# Designing a minibinder against adenylate kinase 4

The target is mitochondrial adenylate kinase 4.

Target sequence: MASKLLRAVVLGPPGSGKGTVCERIARSFGLQHLSSGQFLRESLGGGGEAGALAQQYLERGLLVPDHVITRLMVAELEKRREQHWLLDGFPRTLGQAEALDGICQLDLVISLNIPFETLKDRLSARWVHPASGRVYNMDFNPPHTQGVDDLTGEPLVQREDDRPEAVAARLRKYKDAAKPVMELYKSRGILHSFSGTETNKIWPYVYTLLSSRIPPVLPEEEH

Starting binder: MRAYVERELRRQERLISPEDAFPRRTARRMAREVRSMSDEEALEIYRQFLRIRRAYQRLVDDF

Predicted complex (target, then binder):
């Protein structure tokens, strides 16, 4: 424990449940869960250089380039050089993986392998309230009244990006970008893949792997 | 038109989650700016705000 810091990531496509898996690992093993989404929100809300650059793109309605996102993530991880951590959602591209190599050596990469049709169904079930940004999922987190936002009663909408054809394209894009990343980590012998349709079915195997690396602080959860 | 845009921007500022500070501050800023604009200018600011909201949501949803 004290002589070596653990650096681990959980990777998976949109809808894979990687955040949930990360939260369970963090709780069961006493690790700090670092959410790449939370890092983005905080950086965009703060005054740092990389955050300001990202805001410039957003103010023009443009996608934030990969190299800007990479700078944000590296900056946040640099603050945590002296900590164990567990990061979800980064790296997602080979360029990001190379930048991460510049600040640490990963010990463990957990990859969630979810069937394509399952991911499509989960992402296609997403609906949003435009004014607030509140997100609902018709399968996992539905609104109390069908088709309307719980707080305002206003209509929910499905984004064009969440139509089945668009979802399929987004999943293919993720897969293509992730392939060289997975090959890299496999060649280093640190990639561990887990397959299933639900977090509960994957969790026992993830727990077993982690228990062989670090002592748990909680018993394996039962559901 | 201008009054509507100002009211709607302030409404969205209240509805946006505090953890989404960037679009929340943007709504607040633009609500102040439209007070000195023509109706046509205010409508264009609102369209720009919606483009910013969309770009932001795409960014955070991917993570």
């Amino acid at each position: 424990m004290a002589s070596k810091l653990l650096r681990a990531v959980v990777l998976g496509p949109p809808g894979s449940g990687k955040g949930t898996v990360c939260e369970r690992i963090a709780r069961s093993f006493g690790l700090q869960h670092l959410s790449s989404g939370q890092f983005l929100r905080e950086s965009l809300g703060g005054g740092g250089e990389a955050g300001a650059l990202a805001q410039q793109y957003l103010e023009r309605g443009l996608l934030v380039p990969d190299h800007v996102i990479t700078r944000l993530m590296v900056a946040e991880l640099e603050k945590r050089r002296e900590q164990h951590w567990l990061l979800d959602g980064f790296p997602r591209t080979l360029g990001q993986a190379e930048a991460l190599d510049g600040i640490c050596q990963l010990d463990l990469v957990i990859s969630l392998n979810i069937p394509f049709e399952t991911l499509k169904d989960r992402l296609s079930a997403r609906w949003v309230h435009p004014a607030s940004g509140r997100v609902y999922n018709m399968d996992f987190n539905p609104p109390h009244t069908q088709g309307v936002d719980d707080l305002t009663g206003e209509p929910l909408v499905q984004r064009e990006d969440d139509r089945p054809e668009a979802v399929a394209a987004r999943l293919r894009k993720y897969k293509d970008a992730a392939k060289p990343v997975m090959e890299l980590y496999k060649s280093r012998g640190i990639l561990h893949s887990f397959s299933g349709t639900e977090t509960n079915k994957i969790w026992p195997y993830v727990y077993t792997l982690l228990s062989s690396r670090i002592p748990p602080v909680l018993p394996e959860e039962e559901h | 038109m201008r009054a509507y845009v100002e009211r709607e921007l302030r409404r969205q500022e209240r509805l946006i989650s505090p953890e989404d500070a960037f679009p929340r501050r943007t709504a607040r800023r633009m609500a102040r700016e439209v007070r000195s604009m023509s109706d046509e200018e205010a409508l264009e600011i609102y369209r720009q705000f919606l483009r910013i909201r969309r770009a932001y949501q795409r960014l955070v949803d991917d993570f």

All structures and changes in binding described here are computed, not measured.

## Q12S and Y56L

Problem: Binder Q12, in helix 1, rests against target A131, and Y56, in helix 3, against target L44. What happens when both shrink?

Solution: Predicted binding is far weaker, and the starting design stays. S12 hydrogen-bonds to the target's A131 backbone. L56 trades target L44 for L58, which binder L59 stops touching. Poorer hydrophobic packing may be responsible, though neither swap is tested alone.

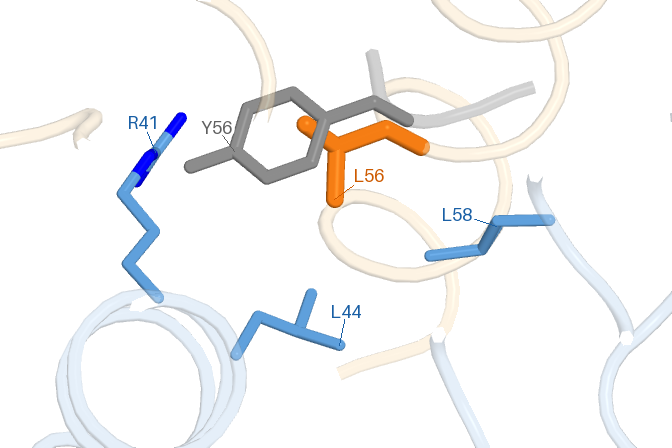
Y56L beside target R41, L44 and L58, with the old side chain gray, the new one orange and target residues blue. These views use one predicted model apiece and draw its polar contacts as dashes; the text goes by what most predictions agree on, which may be fewer bonds.

## L15T, F22L and R25H

Problem: Binder L15, in helix 1, touches target A131, S132 and T152. In helix 2, F22 covers target L44, Q55, L58 and E59, and R25 hydrogen-bonds to the target's G45 backbone. How do smaller residues fare?

Solution: The variant ranks far worse and is dropped. T15 only grazes the target, L22 reaches just target L44 and Q55, and H25 has no lasting partner. Less buried surface is a plausible cause.

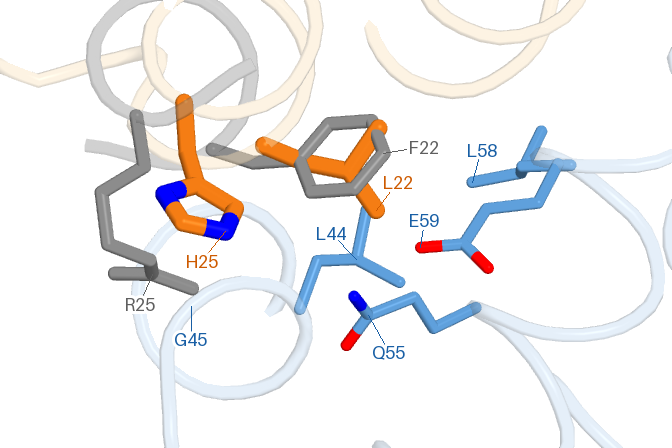
F22L and R25H near target L44, G45, Q55, L58 and E59.

## D20H, R53H and D62E

Problem: Binder loop residue D20 forms a salt bridge with target R41. In helix 3, R53 hydrogen-bonds to the backbone of target P130 and A131, and D62's backbone bonds to target R92. What does swapping all three do?

Solution: Predicted binding is about the same, and the swaps are not kept. H20 and H53 lose those bonds, while E62 adds a salt bridge to target R92. The changes may cancel, or these bonds may contribute little.

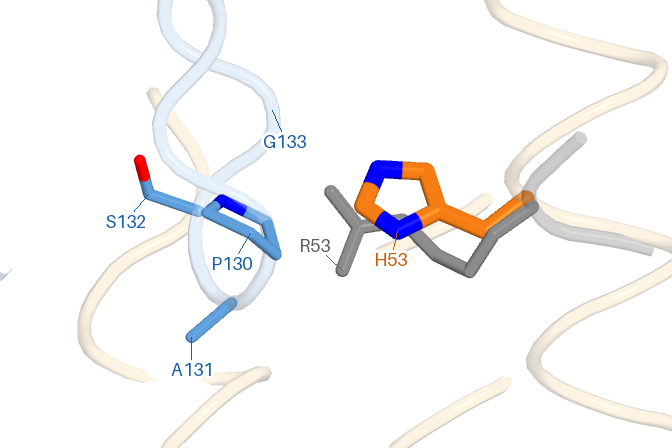
R53H beside target P130, A131, S132 and G133.

## D20T, Y56I and D62L

Problem: Binder D20, Y56 and D62 meet target R41, L44 and R92, respectively. What follows from replacing both acids and the ring?

Solution: The change is computed to be strongly unfavorable and is discarded. T20 and L62 lie against the target arginines without balancing their charge, which may be costly. I56 touches target L44 and L58, so the missing ring is not clearly at fault.

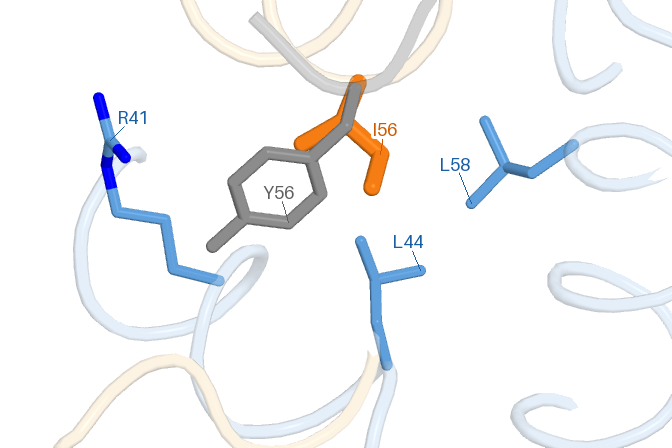
Y56I near target R41, L44 and L58.

## A21D and Y56W

Problem: Binder A21, in helix 2, brushes target G45, while Y56 leans on target L44. How do an acid and a larger ring compare?

Solution: The variant ranks about level, so the starting design remains. D21 still only brushes target G45. W56 spans target R41, L44 and L58, but binder F22 loses target L44 and binder R25 loses its backbone bond, possibly offsetting the gain.

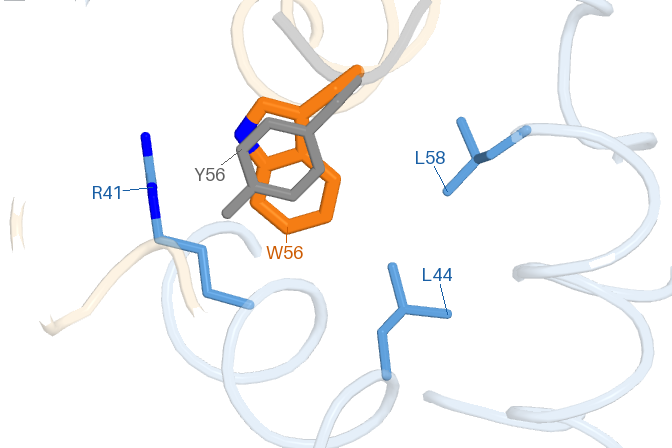
Y56W with target R41, L44 and L58.

## L15I and Y56E

Problem: Binder L15 sits against target A131, S132 and T152, and Y56 against target L44. What do a differently branched side chain and a new charge do?

Solution: The pair ranks far worse and is dropped. The binder cannot be placed reliably, so contacts offer no explanation. A charge beside the target's leucines would plausibly be costly, but L15I may also contribute.

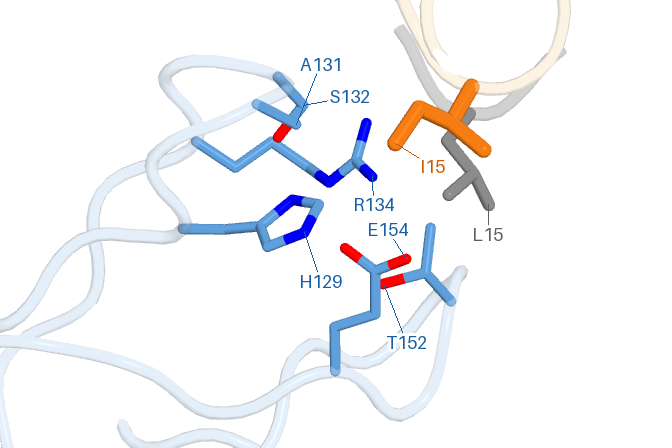
L15I near target A131, S132, T152 and E154.

## A3E, A55N and Q57M

Problem: Binder A3, in helix 1, has no regular target partner. In helix 3, A55 touches target G61, and Q57 skims target G133 and R159. What comes of these three swaps?

Solution: Predicted binding is stronger, making this the best design so far. N55 hydrogen-bonds to the target's G61 backbone and touches its L63, M57 settles against target G133, and E3 stays unengaged. The helix 3 swaps probably matter most, although neither is isolated and nearby contacts also rearrange.

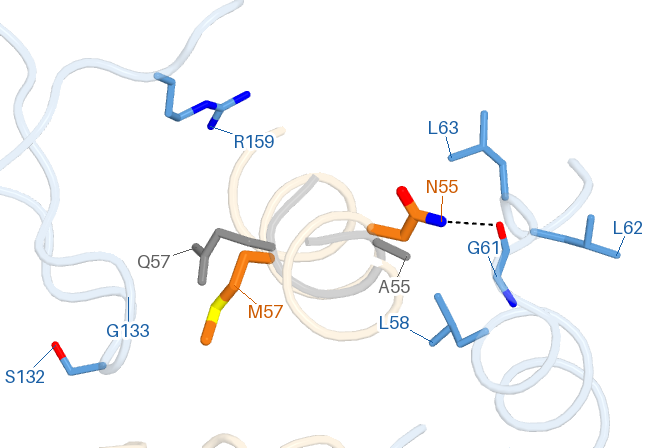
A55N and Q57M among target G61, L63, G133 and R159.

## F22V, I52K and D62E

Problem: Binder F22 covers the target's L44 and L58 patch, and I52, in helix 3, touches target E59. D62 now forms salt bridges with target R159 and R170. How does changing them affect the complex?

Solution: The swaps are predicted to destabilize it greatly and are discarded. V22 retains only target Q55, K52 bonds to the target's E59 backbone, and E62 switches to target K18. Uncovering the leucines is a likely cost.

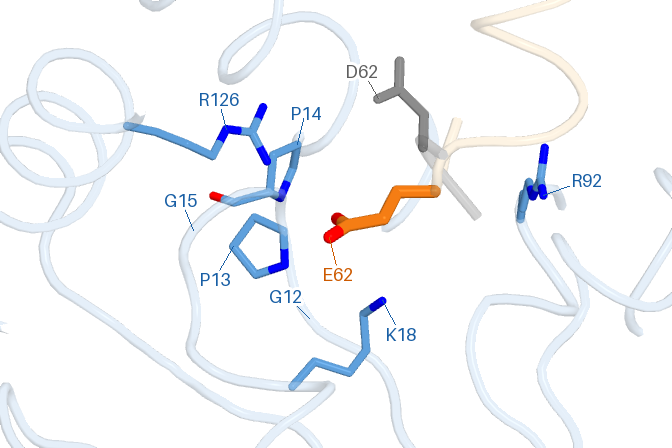
D62E near target P14, K18, R92 and R126.

## Y56I and F63V

Problem: Binder Y56 now touches target L44 and L58, while the terminal F63 nestles among target S36, L40, I69 and R92. What if both rings go?

Solution: Predicted binding hardly changes, and the best design so far stands. I56 keeps both leucine contacts, whereas V63 reaches only target R92. New hydrogen bonds from binder R53 and N55 to the target backbone may compensate. Y56I is therefore tolerated here, despite appearing in an earlier unfavorable variant.

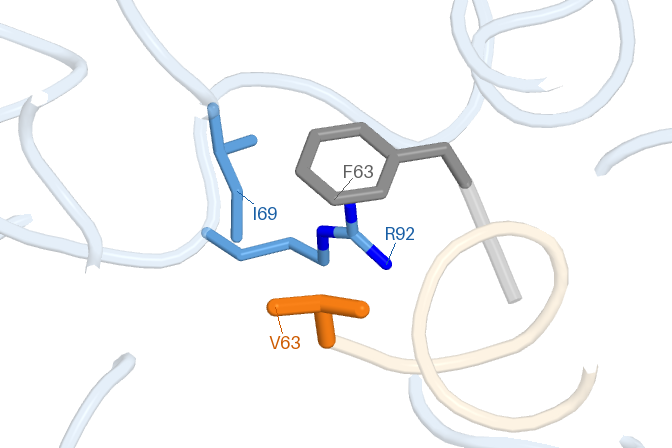
F63V beside target I69 and R92, with the old binder laid onto the new pose.

## F22V, Y56Q and D62E

Problem: Binder F22 and Y56 share target L44 and L58, and D62 pairs with target R159 and R170. How do a small hydrophobe, an amide and a longer acid fare?

Solution: The variant ranks far worse and is set aside. V22 still reaches both leucines, Q56 keeps only target L58, and E62 exchanges its salt bridges for a backbone bond to target R92. Thinner, more polar cover over the leucines may explain the loss.

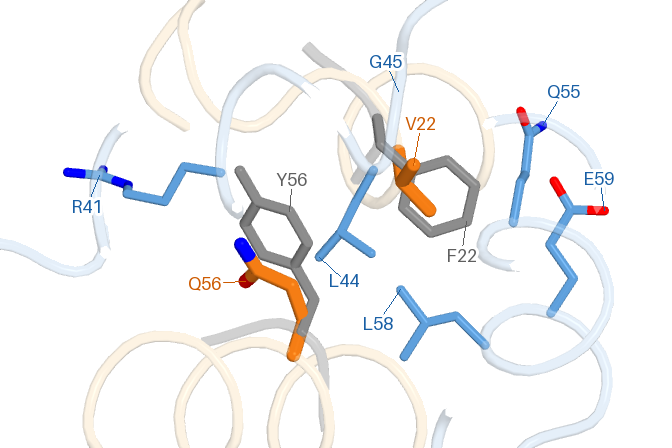
F22V and Y56Q facing target L44, Q55, L58 and E59.

## A21N and F22M

Problem: Binder A21 grazes target G45, and F22 lies across target L44, Q55, L58 and E59. What happens with asparagine and a flexible methionine?

Solution: Predicted binding is weaker, so neither swap is kept. N21 remains marginal, and M22 holds the ring's contacts except target E59. Methionine may fill this surface less well than a flat, rigid ring.

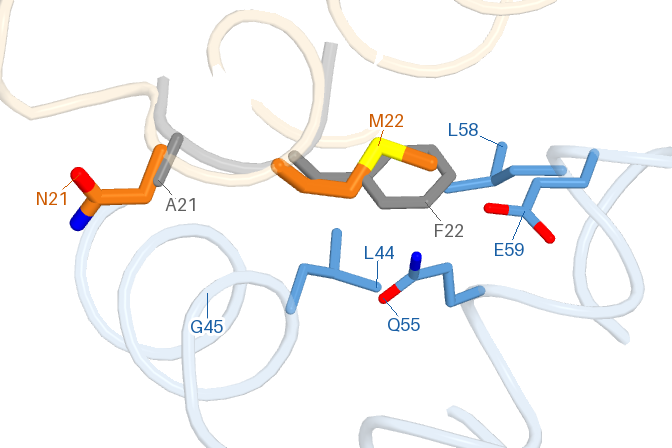
F22M and A21N near target L44, G45, Q55, L58 and E59.

## F22L and D61Q

Problem: Binder F22 spans the same patch, while D61, in helix 3, now forms a salt bridge with target R41. What do leucine and a neutral amide bring?

Solution: The change is computed to be unfavorable and is dropped. L22 touches only target Q55. Q61 gives up the salt bridge for hydrogen bonds to target G133 and R159 and contact with V135. These apparently cannot repay the lost packing and charge pairing.

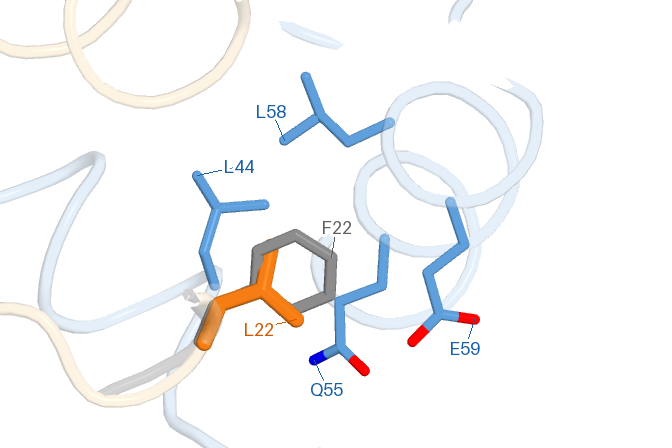
F22L beside target L44, Q55, L58 and E59.

## Q48D, R58W and V60E

Problem: Along binder helix 3, Q48 bonds to the target's E59 backbone, R58 pairs with target D161, and V60 touches target L40 and R41. What does a more negative helix do?

Solution: Predicted binding is much weaker, and the variant is discarded. D48 disengages and W58 makes only glancing contact. E60 pairs with target R41, but the binder shifts, and its D20 and R29 lose salt bridges to target R41 and E59. That wider disruption probably outweighs the new pairing.

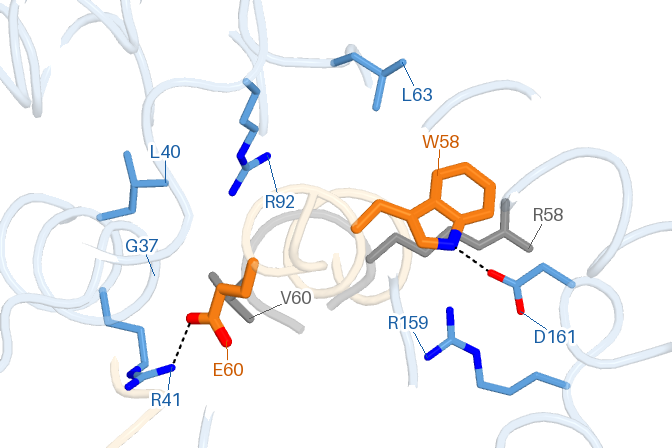
V60E and R58W among target L40, R41, R92, R159 and D161.

## T26V and F63Y

Problem: Binder T26, in helix 2, has no persistent target contact, and F63 sits among target S36, L40, I69 and R92. What if the first loses a hydroxyl and the second gains one?

Solution: The swaps are predicted to stabilize the complex and join the best design so far. Y63 keeps the ring's contacts and adds a hydrogen bond to target Q96, while V26 just brushes target E59. The new bond is the likelier cause, though V26 may help.

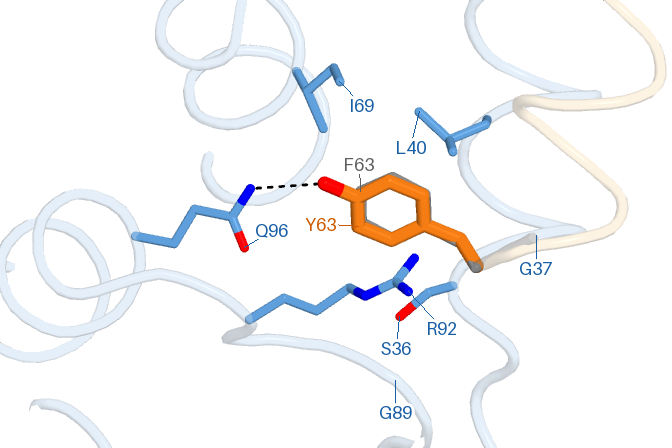
F63Y among target S36, L40, I69, R92 and Q96.

## A21V and R25E

Problem: Binder A21 skims target G45, whose backbone accepts a hydrogen bond from binder R25. How do added bulk and a reversed charge compare?

Solution: The ranking is essentially unchanged, and the swaps are left behind. V21 rests against target G45, while E25 finds no stable partner. Either the hydrogen bond matters little or the new packing replaces it.

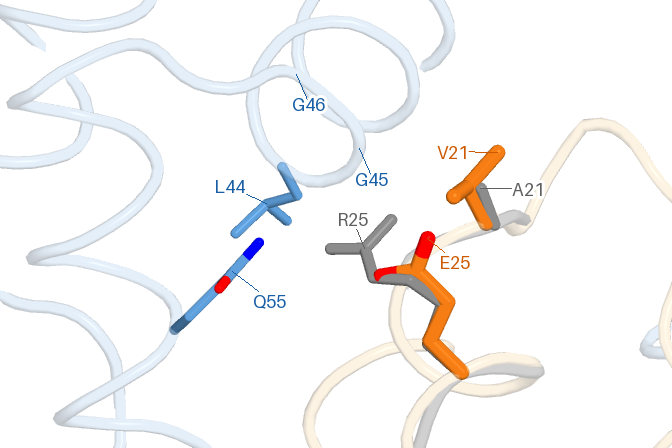
R25E and A21V near target L44, G45, G46 and Q55.

## Q48L, I52T and D61E

Problem: Binder Q48 bonds to the target's E59 backbone, I52 touches target L58 and E59, and D61 pairs with target R41. What results from these helix 3 swaps?

Solution: The variant ranks better and becomes the best design so far. L48 lies against target R60, T52 touches target L58 and hydrogen-bonds to its backbone, and E61 pairs with target R159. Threonine's mix of methyl and hydroxyl may suit its site, and glutamate offers extra reach, but the credit cannot be divided.

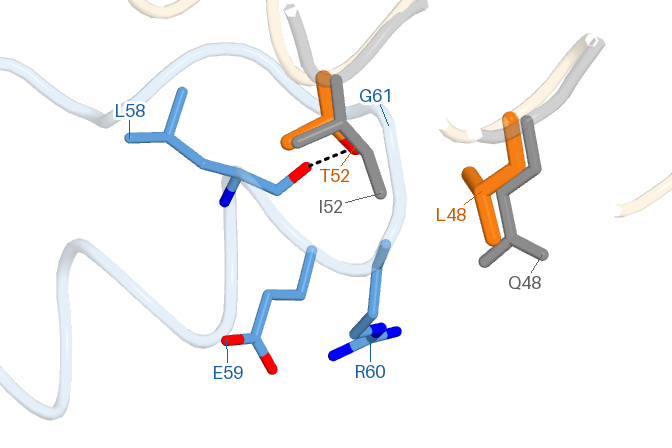
I52T and Q48L beside target L58, E59, R60 and G61.

## Q12H, T52I and R53L

Problem: Binder Q12 touches target A131. T52 hydrogen-bonds to the target backbone at L58, and R53 does so at P130 and A131. What do histidine and two hydrophobes change?

Solution: Predicted binding is similar, so the swaps are not adopted. I52 and L53 lose those bonds, but H12 gains one to target A131, and I52 touches target L58 and E59. The gains may balance the losses, and T52's bond appears dispensable here.

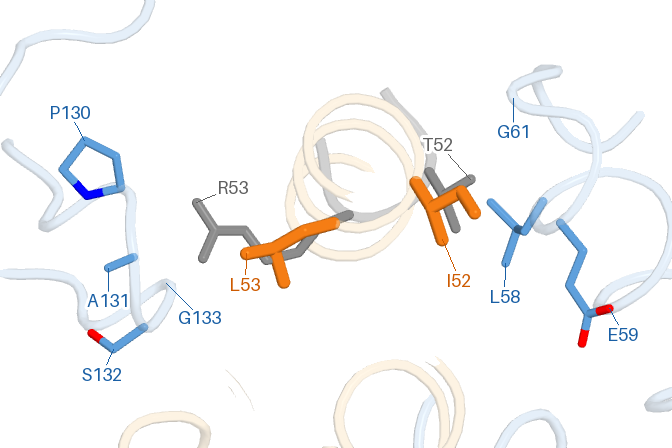
T52I and R53L near target L58, E59, P130 and A131.

## D20E, F22R and Y63E

Problem: Binder D20 pairs with target R41, F22 covers target L44 and L58, and Y63 reaches target L40, I69 and Q96. What happens when the acid lengthens and both rings become charged side chains?

Solution: The variant is computed to be highly unfavorable and is dropped. No dependable binding arrangement emerges, so its contacts are unknown. Charges at both hydrophobic sites are a plausible cause.

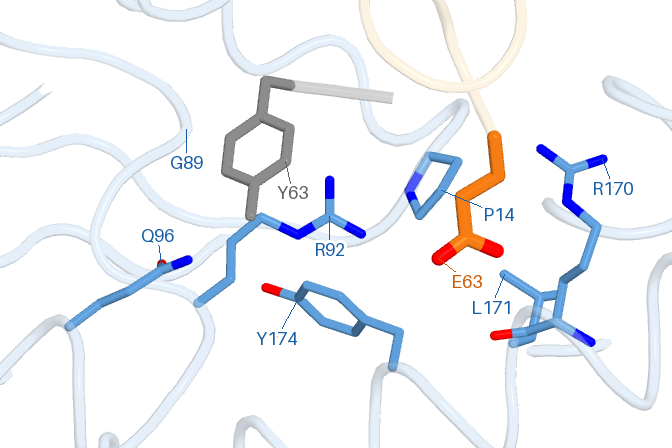
Y63E near target R92, Q96, R170 and Y174, with the variant laid onto the earlier design's pose.

## A3E, T26V, Q48L, I52T, A55N, Q57M, D61E and F63Y together

The overall best design carries these swaps. It ranks far better than the start, and its interface is predicted with confidence.

Final binder: MREYVERELRRQERLISPEDAFPRRVARRMAREVRSMSDEEALEIYRLFLRTRRNYMRLVEDY

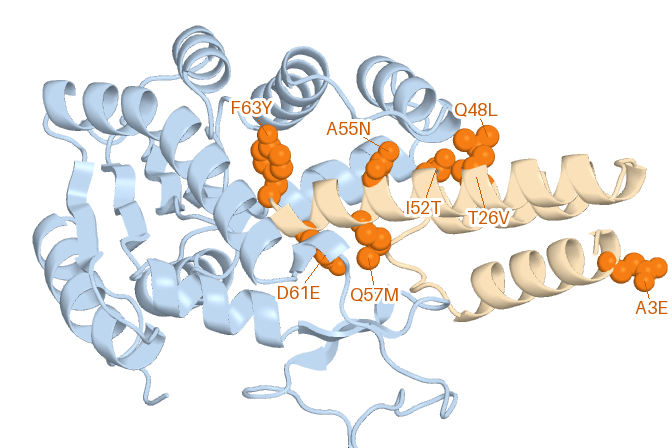
The final complex, with the target pale blue, the binder pale orange and side chains that differ from the start as orange spheres.

## What this target wants from a binder

The predictions favor hydrophobic cover over target L44 and L58. Binder position 22 does best as phenylalanine: every variant replacing it ranks worse, although each includes other swaps. Position 56 suits tyrosine and tolerates tryptophan or isoleucine in some combinations. Binder L59 and V60 extend the packing to target L40, and tyrosine at 63 combines packing with a hydrogen bond to target Q96.

Around this core, the favored combinations place leucine at binder 48, methionine at 57, and small hydrogen-bond donors at 52 and 55, facing the target backbone. Acids at binder 20, 61 and 62 meet target R41, R159 and R170, while binder R11, R29 and R58 meet target E154, E59 and D161. Binder R25 and R53 appear more replaceable.

The predictions argue against shrinking binder 22, putting charges at 22, 56 or 63, removing the acids at 20 and 62 together, or gaining a salt bridge at the cost of shifting the whole binder.